# Nanobody contacts with a Flavobacterium helix-turn-helix regulator

Target, a helix-turn-helix transcriptional regulator from Flavobacterium (possibly a single domain): MLFFRWWHFYCVKELDEIEIVKSVGNKVRETRILRGLSQATLSYDANIPKNQVGRIERGEISTSIITLFKICKALDIQIQELFI

Starting nanobody (VHH): QVQLQESGGGLVQPGGSLTLSCAASGYTGSIITMGWFRQAPGKENEGVAAIVIADGYLTYADSVKGRFTISRDNAKDTVYLRMNSLKPEDTAIYYCASITSDNRSGRGWNYWGQGTQVTVSS

Modelled complex:
């Protein structure tokens, strides 16, 4: 019971983190597409390294709040819109 | 010469449905993304829905999620916007637009249709 509870808690926590990273990435991708921006152009406008936009959008990396803020500024949205 | 031709607009009652279509022709490069925009009187043009051609990725504005569906016919370079549960605030001119491989800026939608009016009124 205790090992199962520890493993269940740990696995559920990882799934929540994976889901939020993917959900944020999906919202970035949706907004970028409607704005008509390439991933390269968004990275330039947000002043972040090349290819980081693609990795964020696919949920392959978690990123800092500062990086998300730069992306939101480039997309002209509020940061809270990434979490709805 | 690139052409986007919308059709299917009209007058509908609240709660009703319409399907818009947009046929694309005359491209010299490849179509990357097709989508729908709308402009209501006194409002800015807003993105409604888009489909990325290569992988079929769909995106929608929050205001239309669950009510509108974008789809495409690969054989004809045609996209559709099925609009259900229409509300008076959906009243607008709806534009088809595309992003193509010859868009060197990486910004904006580089081809636009003429627009089709959708009016939702009792």
């Amino acid at each position: 019971m205790l090992f199962f509870r520890w493993w269940h808690f740990y696995c559920v926590k990882e799934l929540d983190e994976i889901e939020i990273v993917k959900s944020v990435g999906n919202k970035v991708r949706e907004t970028r597409i409607l704005r008509g921006l390439s991933q390269a152009t968004l990275s330039y406008d947000a002043n972040i390294p090349k290819n980081q936009v693609g990795r964020i959008e696919r949920g392959e990396i978690s990123t800092s709040i500062i990086t998300l803020f730069k992306i939101c500024k480039a997309l002209d949205i509020q940061i809270q819109e990434l979490f709805i | 010469q690139v052409q986007l031709q919308e059709s299917g607009g009209g007058l509908v009652q609240p709660g009703g449905s319409l399907t818009l279509s947009c046929a694309a022709s005359g491209y010299t490069g490849s179509i990357i993304t097709m989508g729908w925009f709308r402009q209501a009187p006194g409002k800015e043009n807003e993105g409604v829905a888009a489909i990325v051609i290569a992988d079929g990725y769909l995106t929608y504005a929050d205001s239309v999620k669950g009510r509108f569906t974008i789809s495409r016919d690969n054989a004809k370079d045609t996209v559709y916007l099925r609009m259900n549960s229409l509300k008076p605030e959906d009243t607008a001119i709806y534009y088809c637009a595309s992003i193509t491989s010859d868009n060197r800026s990486g910004r904006g939608w580089n081809y636009w249709g003429q627009g089709t009016q959708v009016t939702v009124s009792s």

The site runs from a target helix carrying N26, R29, E30, I33 and L34, through the G36–S38 loop, to a helix carrying T41 and D45. The binder's CDR2 initially lies against the first helix, with framework residues D62 and K65 forming salt bridges to target K27 and E30. CDR3 follows the loop onto the next helix.

All structures and outcomes here are predicted, and none is measured. Numbering is sequential along each chain and follows no antibody scheme. Edits are always in the binder, and each mutant is compared with the working design, the best one so far.

## CDR2 and CDR3 across the helices and loop

D55Y+Y57F+G106A is predicted to bind far worse than the starting design. It removes the charge that pairs D55 with target R29 and the hydroxyl of Y57, which hydrogen-bonds to target N26. It also adds a methyl where the G106 backbone meets target S38 and T41. The mutant cannot be placed reliably on the target, so its new contacts are unknown.

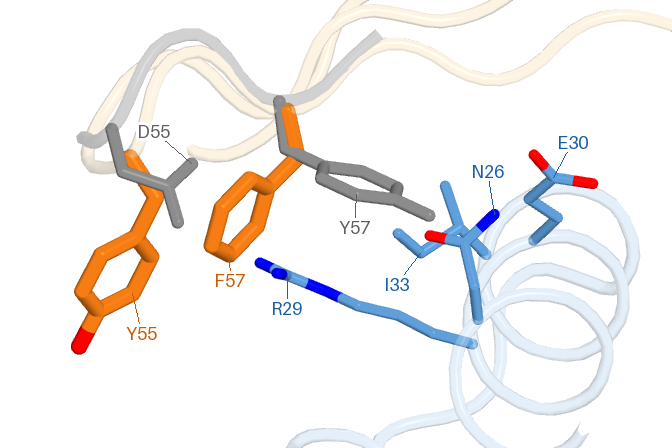
D55Y+Y57F is overlaid on the earlier pose, with old side chains gray, new ones orange, and target N26, R29, E30 and I33 blue. Each close-up shows one of several predicted models, with close polar atoms joined by dashes; the description keeps to bonds found in a majority of the models.

With A50L+S105G+G108D, predicted affinity decreases sharply, and no dependable pose emerges. Binder A50 only grazes target I33 and L34, as S105 does target T41, whereas G108 makes a backbone hydrogen bond to target G36. A charged side chain may be hard to fit where the backbones meet, though the other edits could share the blame.

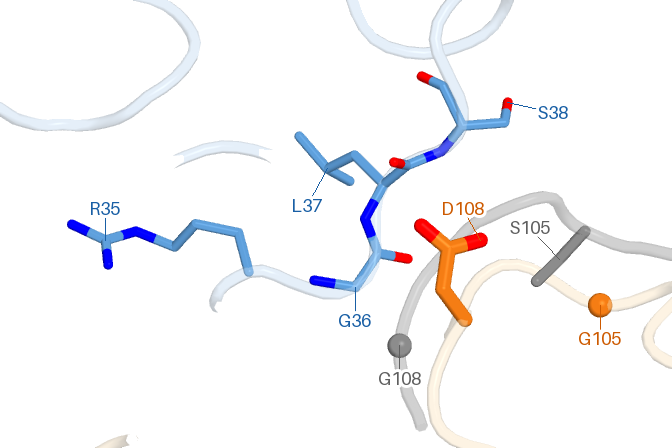
G108D+S105G is overlaid on the earlier pose beside target R35, G36, L37 and S38.

A50S+V52A+G106L is expected to be a much weaker binder, and its placement is uncertain. Alanine trims the valine that rests on target I33, serine adds polarity nearby, and leucine replaces the glycine next to target S38 and T41. Lost hydrophobic packing and crowding of CDR3 are both plausible causes.

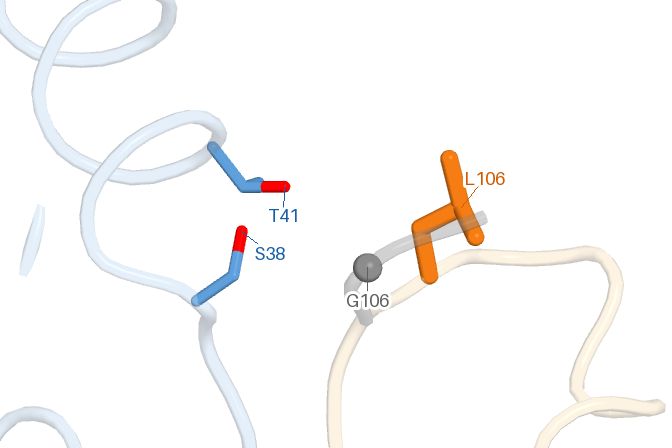
G106L is shown with target S38 and T41.

A50M+Y57W+R107K is predicted to be very damaging. In the working design, Y57 lies across target R29, E30 and I33, while R107 rests on target L37 and T41 and pairs with D45. Lysine keeps the charge but lacks arginine's flat, hydrogen-bonding guanidinium group, and the other edits enlarge CDR2. Without a credible pose, these effects cannot be separated.

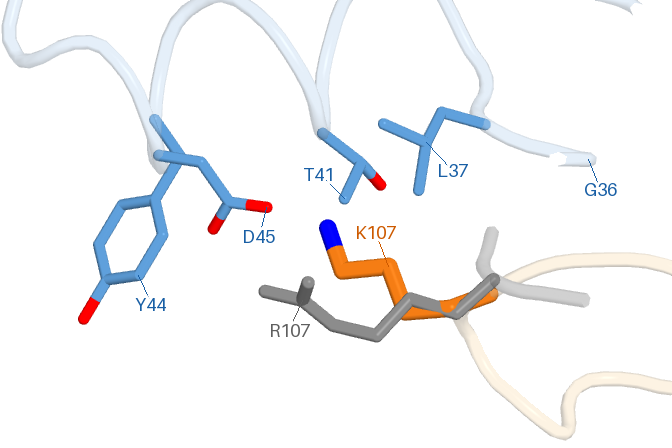
R107K is overlaid on the earlier pose near target L37, T41, Y44 and D45.

For Y57G+G106T, predicted binding is far weaker, with no well-defined complex. The edits strip the ring from the first target helix and put a branched residue beside target S38. Glycine permits close approach and unusual backbone angles, which may matter at binder position 106.

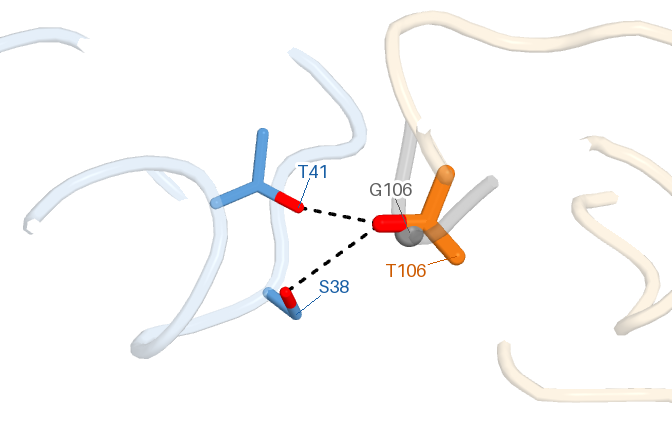
G106T appears beside target S38 and T41.

V52I+Y57I+S105V is predicted to bind much worse. Binder V52 and Y57 both touch target I33, so isoleucines might seem a good match, but they cannot reproduce tyrosine's flat face or its hydrogen bond to target N26. Valine replaces a serine that only skims target T41. The modelled arrangement is too uncertain to show what takes the place of those contacts.

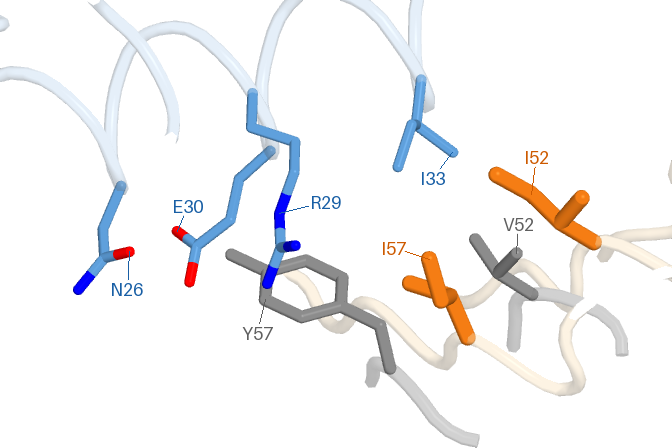
Y57I+V52I is shown against target N26, R29, E30 and I33.

Predicted affinity decreases greatly with G106S+R107Y+G108L. This stretch of CDR3 ordinarily hydrogen-bonds through its backbone to target G36, S38 and T41. No reliable pose remains, perhaps because both glycines gain side chains while target D45 loses its positive partner.

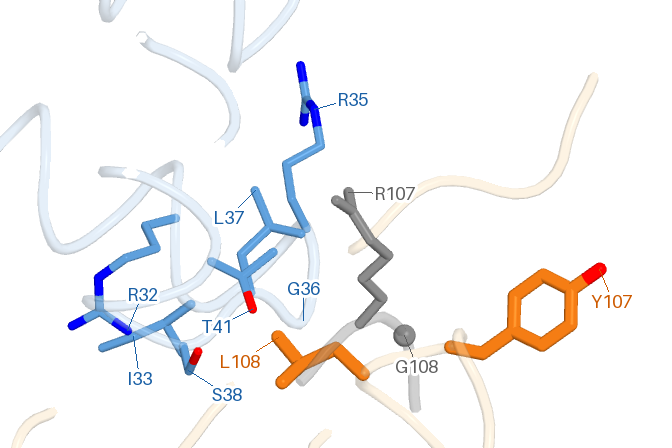
G108L+R107Y is overlaid on the earlier pose along target G36, L37, S38 and T41.

Y57W+G108S is expected to be a weaker binder. Tryptophan covers the same part of the helix as tyrosine but loses the hydrogen bond to target N26, while S108 keeps the backbone bond to target G36. Binder V52 and T59 come away from target I33, and W109 gains packing and a hydrogen bond there. The larger ring may unsettle CDR2, although its effect is not isolated.

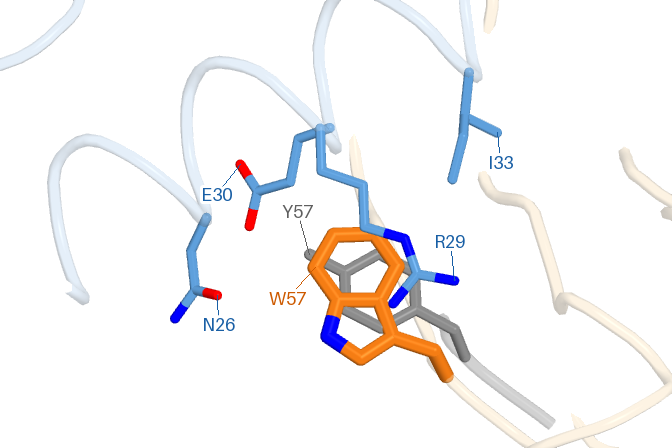
Y57W is shown with target N26, R29, E30 and I33.

Y57A+G106S+R107I is predicted to be highly damaging, so the starting sequence remains the working design. The mutant gives up the ring on the first target helix, the glycine beside target S38 and the charge facing target D45. It has no trustworthy pose, plausibly because both binding loops lose support together.

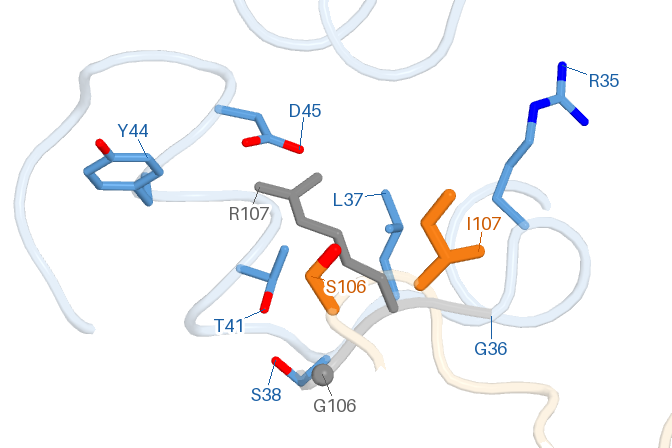
R107I+G106S is overlaid on the earlier pose near target L37, S38, T41 and D45.

## Binder positions 57 and 107–109 around target I33 and G36

With Y57Q+W109Y, predicted binding is stronger, and both edits enter the working design. Q57 keeps only tyrosine's packing against target R29, and T59 leaves target I33. Y109 still sits on target G36 but hydrogen-bonds to the backbone of target I33, where W109 reached that of L34. The smaller ring may suit the helix end better, but the contacts, mostly losses, do not clearly explain the gain.

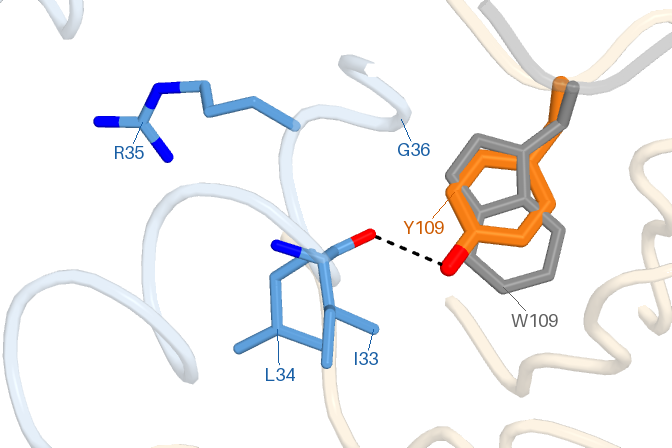
W109Y is shown beside target I33, L34, R35 and G36.

Q57Y+R107E is predicted to bind far worse than this new working design. Tyrosine recovers its hydrogen bond to target N26 and, along with T59, its packing on target I33. E107, however, merely brushes target G36, losing arginine's contacts with target L37, T41 and D45. Reversing the charge opposite that aspartate is the likelier cause.

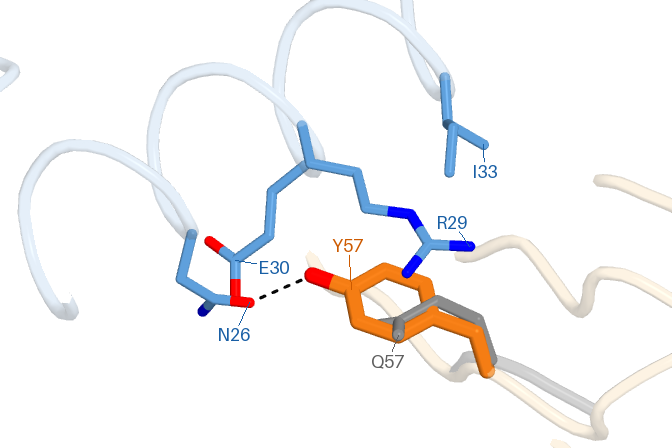
Q57Y appears with target N26, R29, E30 and I33.

Predicted affinity increases with V52T+Q57Y+G108S, and all three edits are carried forward alongside Y109. Y57 adds target I33 to glutamine's contact with target R29, and T59 also regains I33, while T52 touches it more lightly than valine did. S108 preserves the backbone bond to target G36. Restored helix packing may help, and the return of tyrosine here supports blaming R107E in the previous mutant.

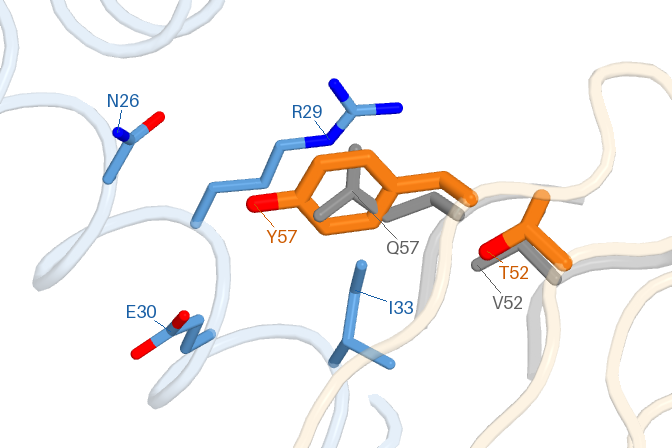
Q57Y+V52T is shown against target N26, R29, E30 and I33.

## Charged positions and their neighbours in CDR3 and CDR2

I99E+R104D+Y109F is predicted to be advantageous and becomes the working design. Where I99 touched target G36, E99 forms a salt bridge with target R32, lies against S38 and hydrogen-bonds to the Q39 backbone. D104 pairs with target K50, whereas R104 had no steady partner. F109 loses the hydroxyl's bond but nestles against target I33, G36 and L37, bonding backbone to backbone with G36.

The pose also shifts. Binder I32, T33 and F37 now meet target Q39, I33 and G36 respectively, while Y57 and T59 leave target I33 and D62 parts from target K27. Better charge matching probably contributes, but no single edit can take the credit.

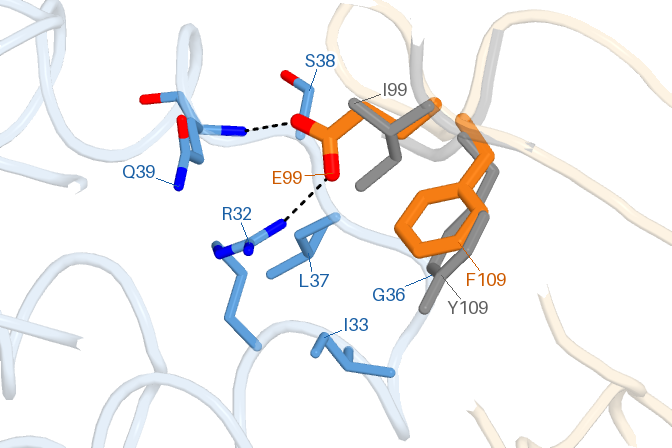
Y109F+I99E is shown near target R32, I33, G36, L37, S38 and Q39, with the old binder overlaid on the new pose.

D55G+Y57R+S105G is expected to be a much weaker binder, with no dependable pose. In the working design, D55 pairs with target R29, Y57 lies on target N26, R29 and E30 and hydrogen-bonds to E30, and S105 grazes target A40. Removing an acid and adding a base near target R29 could turn attraction into repulsion.

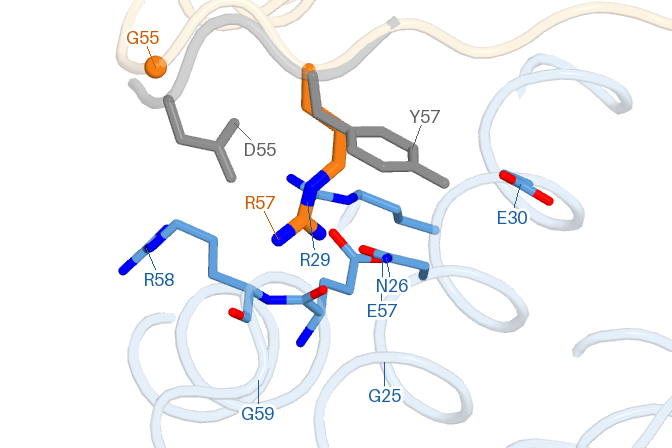
Y57R+D55G is overlaid on the earlier pose near target N26, R29, E30 and R58.

For D55P+Y57R+S101P, predicted binding is much weaker. The same charge changes face target R29, and proline replaces a serine whose backbone hydrogen-bonds to target K50. Prolines restrict backbone shape and may distort both loops, though the complex is too uncertain to tell.

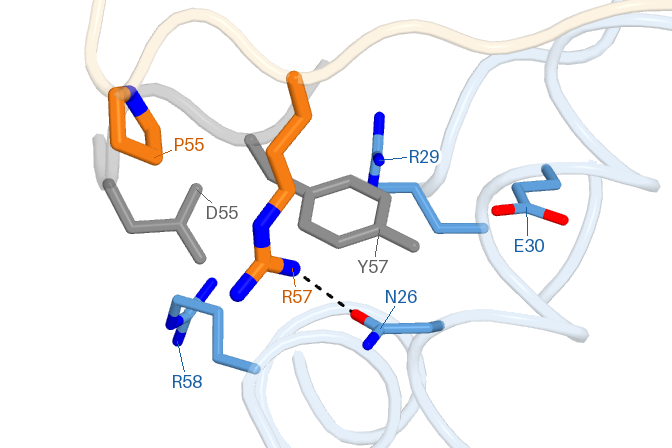
Y57R+D55P is shown with target N26, R29, E30 and R58.

T52V+D104R+F109Y brings a large decrease in predicted affinity. Position 52 stays at the fringe of target R29 and I33, but R104 loses the salt bridge to target K50. Y109 trades packing on target I33 and L37 and the backbone bond to G36 for its former hydrogen bond to I33. The pose shifts, restoring the older contacts of binder Y57, T59 and D62 and dropping those of I32, T33 and F37. Since E99 is still present, it seems insufficient to hold the newer arrangement alone.

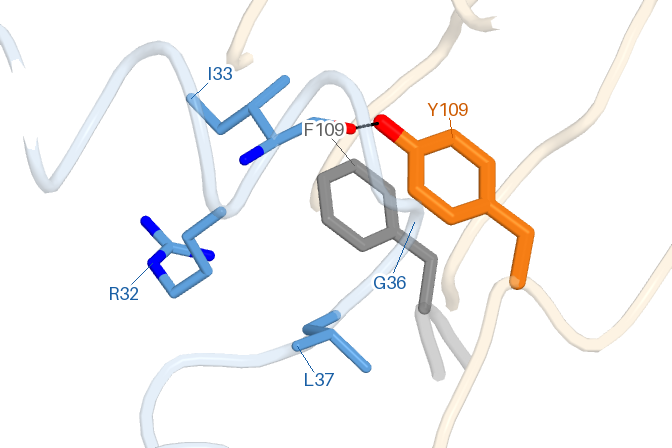
F109Y appears beside target R32, I33, G36 and L37.

Y57R+S105D+S108D is predicted to bind far worse and cannot be positioned with confidence. Arginine again replaces the ring next to target R29. The serines make only glancing contact, S105 with target A40 and S108 with the G36–S38 loop, so aspartates there may lose water without gaining a charged partner.

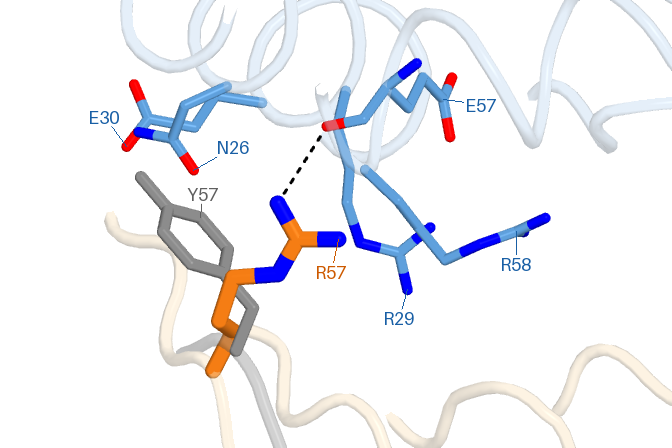
Y57R is shown with target N26, R29, E30, E57 and R58.

## The interface as a whole

The best design carries V52T+I99E+R104D+G108S+W109F and is predicted to bind far better than the start.

Final sequence: QVQLQESGGGLVQPGGSLTLSCAASGYTGSIITMGWFRQAPGKENEGVAAITIADGYLTYADSVKGRFTISRDNAKDTVYLRMNSLKPEDTAIYYCASETSDNDSGRSFNYWGQGTQVTVSS

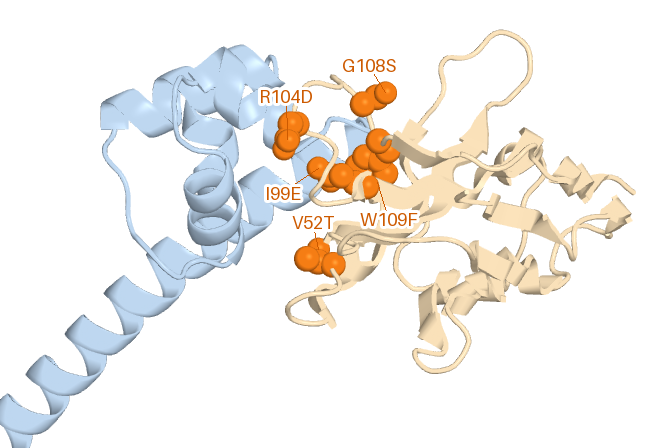
The whole final complex is shown with the target pale blue, the binder pale orange, and side chains that differ from the start as orange spheres.

The predictions favor a binder that follows the target's G36–S38 loop closely and matches the charges around it. That means acidic side chains at binder positions 55, 99 and 104, facing target R29, R32 and K50, and arginine at 107, facing target D45. In that setting they favor phenylalanine at 109 against target I33, G36 and L37, and glycine at 106 beside target S38. Tyrosine at 57 covers target N26, R29 and E30, although glutamine there also appears in a mutant with stronger predicted binding. Position 108 suits a small residue, glycine or serine.

The predictions disfavor replacing D55 or R107, adding a side chain at 106, putting leucine or aspartate at 108, and placing arginine at 57 or restoring it at 104. Because every mutant combines edits, these preferences for individual positions remain inferences.